Shaping a nanobody against a Bacteroidota sorting domain protein

An arginine on a beta strand stands out at this binding site, a long, positively charged side chain beside a patch of valines, a leucine and aromatic rings. It belongs to the target, a secretion system C-terminal sorting domain-containing protein from unclassified Bacteroidota. The binder is a nanobody. Every structure and outcome here is a computed view of the interface, and none comes from an experiment.

Target sequence: MDQELDPGTHRFRLQQKDLDGSTSLSGVETVDVGLDEAVRLSTPAPNPTTGTATLEFGVKTSTEVTVSVYNVLGQRVQTLYQGTPQADQVRDVTVDASSLPSGVYFVRMKADGQTATQRLTVVR

Starting nanobody: EVQLVESGGGLVQPGGSLRLSCAASGGSISYDVMGWFRQAPGKEREFVAAIDVRYGVPAYADSVKGRFTISADNSKNTAYLQMNSLKPEDTAVYYCAKIDEVFKADWGQGTLVTVSS

Residues are numbered sequentially along each chain, without an antibody numbering scheme. At the start, the binder's framework residues Phe37 and Phe47 lie against the target loop bearing Val72 and Leu73. Of its binding loops, CDR1 reaches target Val104 and Arg119, CDR2 covers Gly103, Val104, Thr121 and Val123, and CDR3 meets Val72, Gly74 and Phe106. All replacements are in the binder.

What happens on changing valine 57 to isoleucine in CDR2 and phenylalanine 103 to leucine in CDR3? The valine rests on target Thr121 and Val123, the phenylalanine on Val72, Gly74 and Phe106. Predicted affinity holds about level, so the starting design remains the running best. Ile57 adds target Pro48, Leu103 trades Gly74 for Tyr70, and the backbone of binder Val102 gains a hydrogen bond to target Arg108. These hydrophobic side chains seem to do much the same job as the old ones.

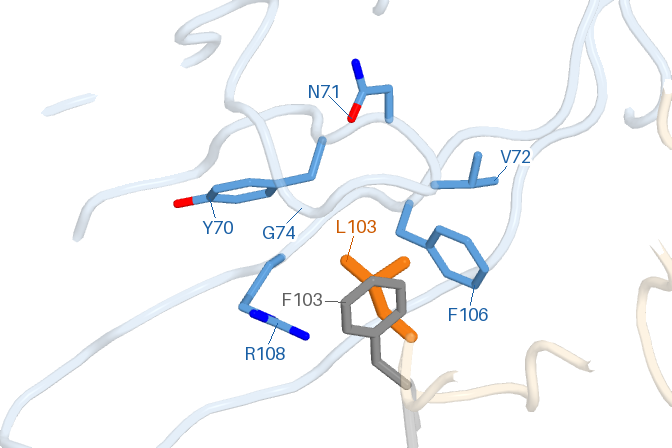
Phenylalanine 103 to leucine, with the old side chain gray, the new one orange, and target residues including Tyr70, Val72 and Phe106 blue. These views use one predicted model apiece and draw its polar contacts as dashes; the description keeps to bonds found in a majority of the models.

What about alanine 59 to glutamate, where a small CDR2 side chain sits against target Gly103? Predicted affinity rises sharply, and this becomes the running best. Glu59 keeps that contact, reaches target Val72 and hydrogen-bonds to the backbone of Val104, while binder Asp52 settles against target Thr121. The likely advantage is a side chain long enough to lie along the surface and offer an oxygen to the target's backbone.

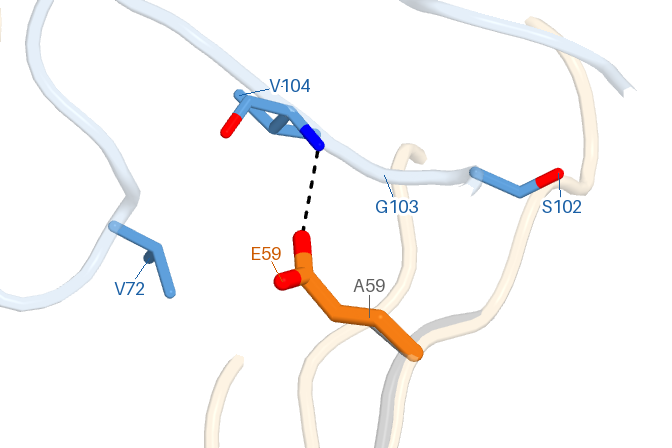
Alanine 59 to glutamate beside target Val72, Gly103 and Val104, with the old binder laid onto the new pose.

In CDR1, Asp32 only grazes target Arg119. What comes of changing aspartate 32 to proline? The replacement is predicted to destabilize the complex greatly. Pro32 presses closer to Arg119, but the binder moves and its Phe103 loses target Val72. Proline restricts the backbone and may force an awkward shape on the loop.

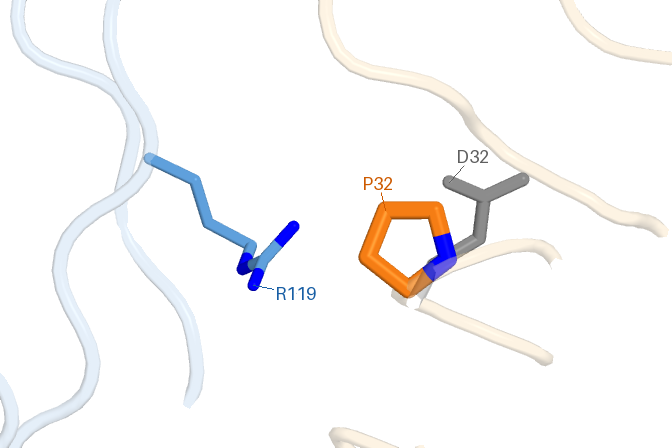
Aspartate 32 to proline beside target Arg119.

How does the design respond to tyrosine 31 to serine in CDR1, with valine 102 to aspartate in CDR3? The tyrosine's backbone hydrogen-bonds to target Arg119, and the valine touches Thr117. Predicted affinity increases, and both replacements are carried forward. Ser31 keeps the backbone bond, while Asp102 has no steady partner. In the adjusted pose, binder Asp52 forms a salt bridge with target Arg119, binder Glu101 meets Phe106, and binder Phe103 exchanges Val72 for Tyr70. The benefit may lie in these indirect changes, though neither replacement can claim it alone.

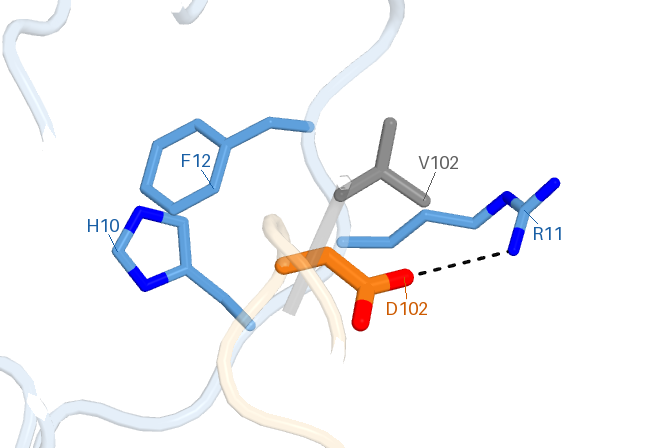
Valine 102 to aspartate near target His10, Arg11 and Phe12, with the old binder laid onto the new pose.

Suppose a step combines serine 31 to glutamate, aspartate 32 to serine, isoleucine 99 to threonine and aspartate 102 to glutamine. Ser31 has its backbone bond to target Arg119, Asp32 brushes the same arginine, Ile99 in CDR3 brushes Val72, and Asp102 is free. Which way does it go? Predicted affinity falls steeply. The new residues engage the target about as little as the old, with Thr99 now grazing Arg119. Elsewhere, binder Tyr55 gains a bond to the backbone of target Asn47, but binder Phe37, Glu101 and Phe103 lose Leu73, Phe106 and Tyr70 respectively. That lost packing probably outweighs the new bond.

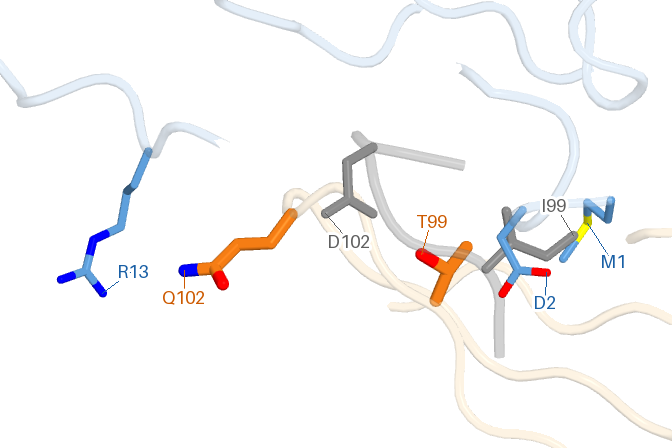
Aspartate 102 to glutamine and isoleucine 99 to threonine, overlaid in the new pose with target Met1, Asp2 and Arg13.

What follows from serine 31 to isoleucine, glutamate 59 to aspartate, aspartate 102 to glutamate and phenylalanine 103 to tyrosine? Beforehand, Ser31 bonds to target Arg119, Glu59 spans Val72, Gly103 and Val104, Asp102 is unengaged, and Phe103 lies on Tyr70, Gly74 and Phe106. There is a large decrease in predicted affinity. Ile31 and Asp59 preserve the hydrogen bonds, but the shorter aspartate misses target Val72, and Glu102 merely skims Thr117. Tyr103 keeps target Phe106 but leaves Tyr70 and Gly74 for Leu5 and a bond to the Val72 backbone. Shorter reach at 59 and a displaced ring at 103 could both contribute.

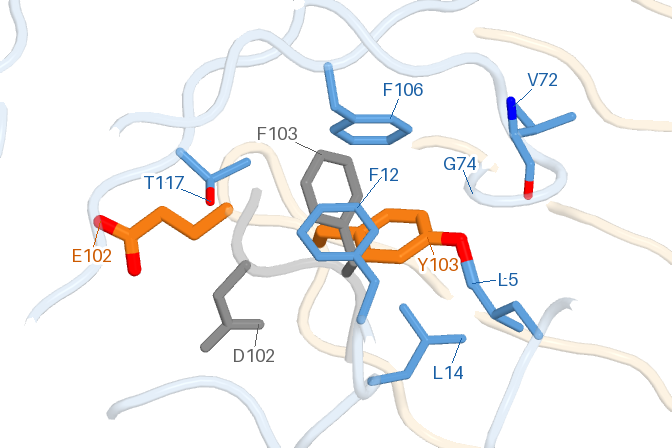
Phenylalanine 103 to tyrosine and aspartate 102 to glutamate, overlaid in the new pose near target Leu5, Val72, Phe106 and Thr117.

And what of aspartate 52 to tyrosine, tyrosine 55 to glutamine, phenylalanine 103 to isoleucine and lysine 104 to isoleucine? In CDR2, Asp52 touches target Val104, pairs with Arg119 and hydrogen-bonds to Thr121, while Tyr55 rests on Pro48 and Thr121. In CDR3, Phe103 occupies its patch by target Phe106, and Lys104 has no lasting contact. The set is predicted to destabilize the complex severely. No reliable pose emerges, so new contacts cannot be read. Losing the salt bridge at 52 is one plausible cause among several.

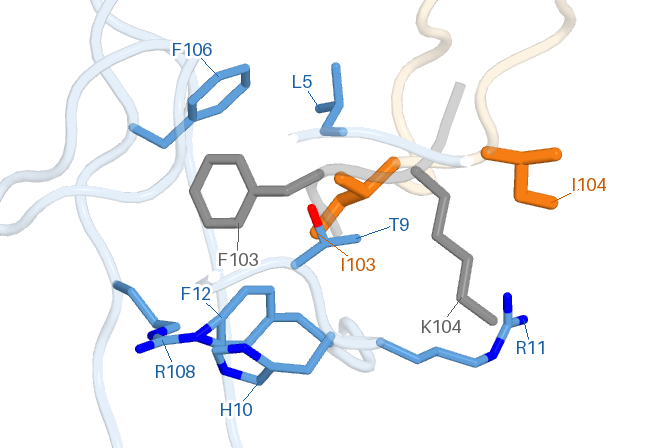
Phenylalanine 103 to isoleucine and lysine 104 to isoleucine, laid onto the earlier pose near target Leu5, Phe106 and Arg108.

Does the picture change with serine 31 to aspartate, proline 58 to alanine, glutamate 59 to glutamine and alanine 105 to threonine? Ser31 and Glu59 hold their bonds to target Arg119 and Val104, Pro58 skims Ser102 and Gly103, and Ala105 in CDR3 has no regular partner. Predicted affinity is essentially unchanged. Asp31 keeps the backbone bond, Ala58 and Thr105 add no contact, and binder Phe37 slips off target Leu73. Gln59 reproduces the glutamate's contacts, suggesting that length and hydrogen bonding matter more there than charge.

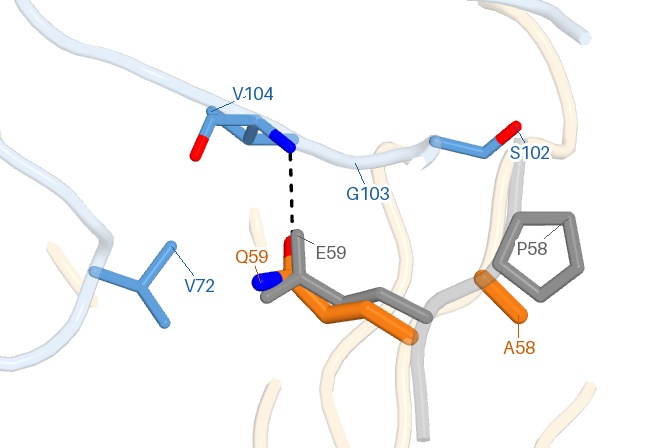
Glutamate 59 to glutamine and proline 58 to alanine beside target Val72, Ser102, Gly103 and Val104.

Glu101 in CDR3 leans on target Phe106 and Thr117. What does glutamate 101 to aspartate do? It leaves predicted affinity about where it was. Asp101 retains those neighbours, and its backbone bonds to target Arg108. Either acid apparently fits, and the added bond brings no evident gain.

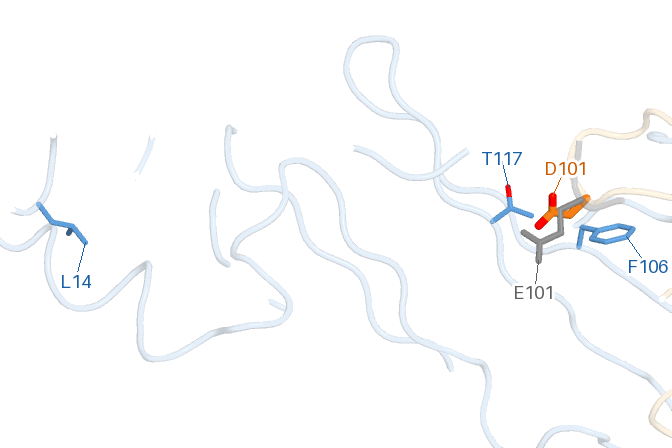
Glutamate 101 to aspartate beside target Leu14, Phe106 and Thr117.

What if glutamate 101 to aspartate comes with serine 28 to threonine, at a CDR1 position without stable target contact? Predicted affinity again shows no real change. Thr28 stays unengaged and Asp101 keeps the glutamate's packing, but binder Asp52 loses its salt bridge to target Arg119. The contacts do not explain why that loss is tolerated.

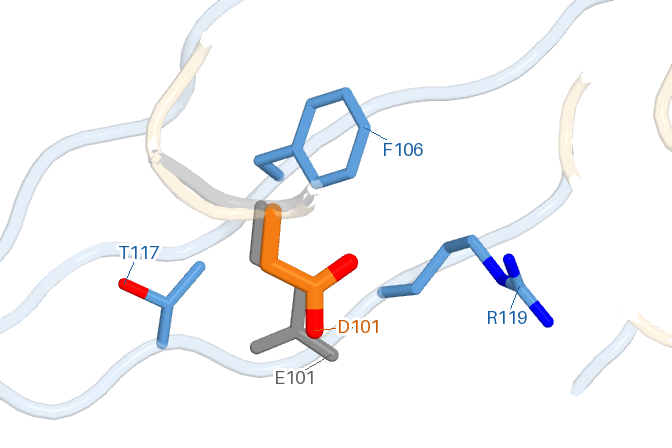
Glutamate 101 to aspartate, overlaid in the new pose with target Phe106, Thr117 and Arg119.

How does phenylalanine 103 to serine fare, given that the ring contacts target Tyr70, Gly74 and Phe106? Predicted affinity falls a long way. Ser103 reaches only Phe106, and binder Glu101 loses its hold on that same residue. A small polar group probably cannot cover this largely nonpolar patch.

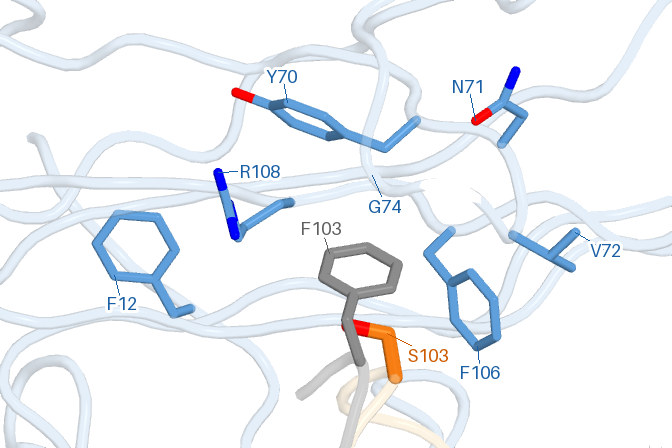
Phenylalanine 103 to serine among target Tyr70, Val72, Gly74 and Phe106.

What is the effect of proline 58 to alanine alone, where CDR2 lightly touches target Ser102 and Gly103? Predicted affinity stays much the same. The pose moves and Ala58 grazes only Ser102, so the proline ring appears dispensable.

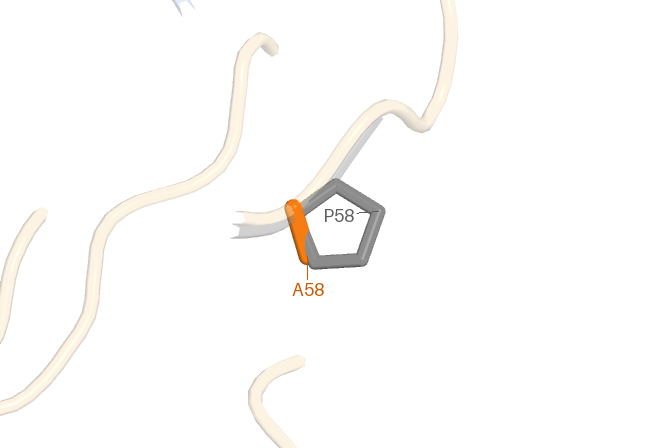
Proline 58 to alanine, overlaid in the new pose, with no target residue near enough to draw.

Where do aspartate 32 to tryptophan and glutamate 59 to valine lead? The aspartate sits at the edge of target Arg119, while the glutamate touches Val72 and Gly103 and bonds to Val104. Together they are predicted to destabilize the complex. Trp32 still only brushes Arg119, and Val59 has just faint contact with target Ser102 and Gly103. Valine's short side chain cannot hydrogen-bond, a likely cost, although the tryptophan may share responsibility.

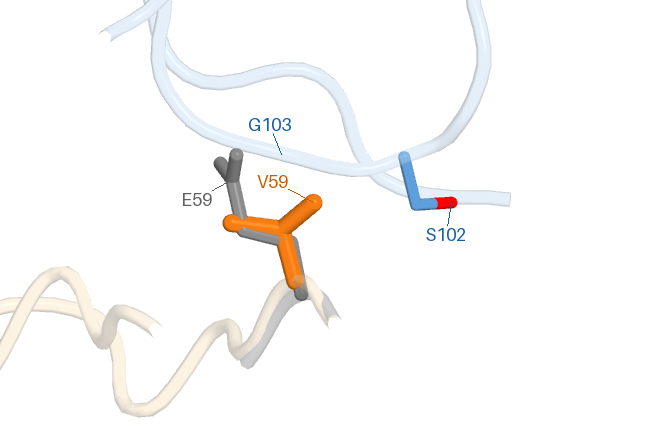
Glutamate 59 to valine, overlaid in the new pose with target Ser102 and Gly103.

What about glutamate 59 to histidine with aspartate 102 to lysine, starting from that same bonded glutamate and an aspartate with no fixed partner? Predicted affinity decreases greatly. His59 lies on target Ser102 and Gly103, without the Val72 contact or the Val104 bond. The Lys102 backbone bonds to target Arg108, while binder Glu101 leaves Phe106. The missing bond at 59 may be to blame, as may a positive charge brought near an arginine.

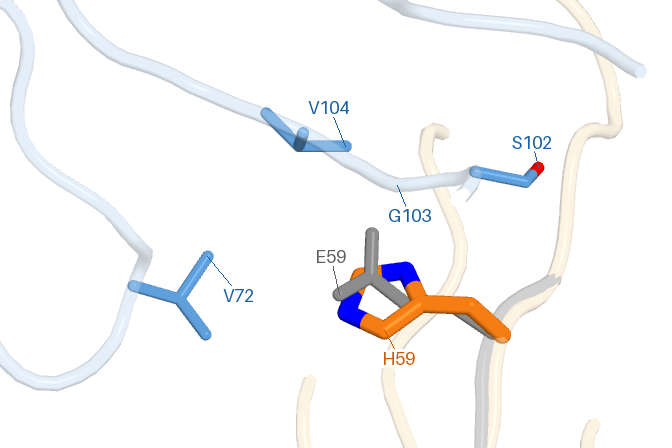
Glutamate 59 to histidine, overlaid in the new pose with target Val72, Ser102, Gly103 and Val104.

What happens with phenylalanine 103 to asparagine, which puts an amide where the ring meets target Tyr70, Gly74 and Phe106? This step is predicted to destabilize the complex strongly. Asn103 retains only Phe106, and binder Phe37 and Glu101 lose target Leu73 and Phe106 respectively. As with serine, too little hydrophobic surface is the likely problem.

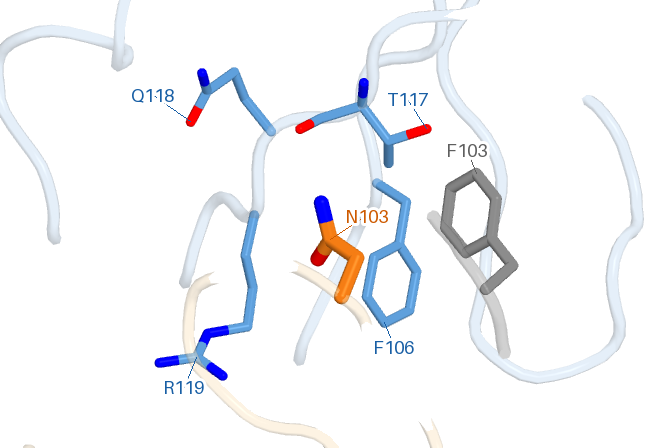
Phenylalanine 103 to asparagine, overlaid in the new pose near target Phe106, Thr117 and Arg119.

How does CDR3 take aspartate 100 to serine, glutamate 101 to aspartate, phenylalanine 103 to leucine and alanine 105 to tyrosine? Asp100 grazes target Phe106, Glu101 rests on Phe106 and Thr117, Phe103 covers Tyr70, Gly74 and Phe106, and Ala105 is unengaged. Predicted affinity rises, making this the running best. Ser100 still grazes Phe106, Asp101 forms a salt bridge with target Arg119, and Leu103 adds Val72 to the ring's former contacts. Tyr105 lies against target Leu5 and hydrogen-bonds to the Val72 backbone. Since Asp101 and Leu103 each appear in neutral steps, the tyrosine is a tempting explanation, but no step isolates it.

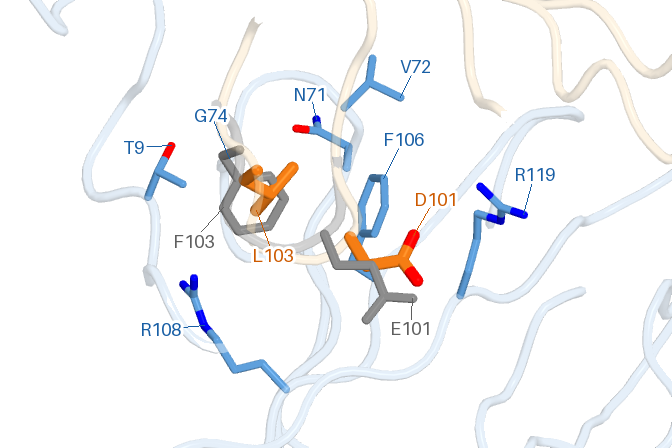
Phenylalanine 103 to leucine and glutamate 101 to aspartate near target Val72, Gly74, Phe106 and Arg119.

That design is the best overall, with a confidently modelled interface and predicted affinity far above the start. It carries Ser31, Glu59, Ser100, Asp101, Asp102, Leu103 and Tyr105 as its replacements, and its Asp102 now touches target Arg11.

Final nanobody: EVQLVESGGGLVQPGGSLRLSCAASGGSISSDVMGWFRQAPGKEREFVAAIDVRYGVPEYADSVKGRFTISADNSKNTAYLQMNSLKPEDTAVYYCAKISDDLKYDWGQGTLVTVSS

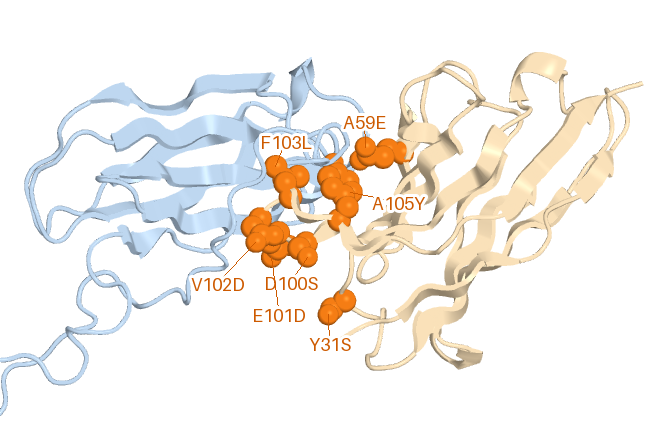
The whole final complex, with the target pale blue, the binder pale orange, and side chains that differ from the start as orange spheres.

So what does this target want from a binder? The predictions most clearly favor glutamate at binder position 59, reaching both target Val72 and the Val104 backbone, with glutamine an apparent substitute. At binder position 103 they favor a sizeable hydrophobic side chain, phenylalanine or leucine, against target Tyr70 and Phe106. The best model also places acids at binder positions 52 and 101 around target Arg119, keeps the framework phenylalanines 37 and 47 on Leu73, lays binder Tyr55 and Val57 over Thr121, and extends binder Tyr105 to Leu5, though the separate worth of these contacts is less certain. Binder position 31 bonds through its backbone with every side chain tried, and 58 accepts alanine.

The predictions disfavor small polar residues at binder position 103 and proline at 32. On the weaker evidence of combined replacements, they also disfavor a bulky ring in place of binder Asp52, and side chains at 59 that give up either the Val72 contact or the bond to the target's backbone.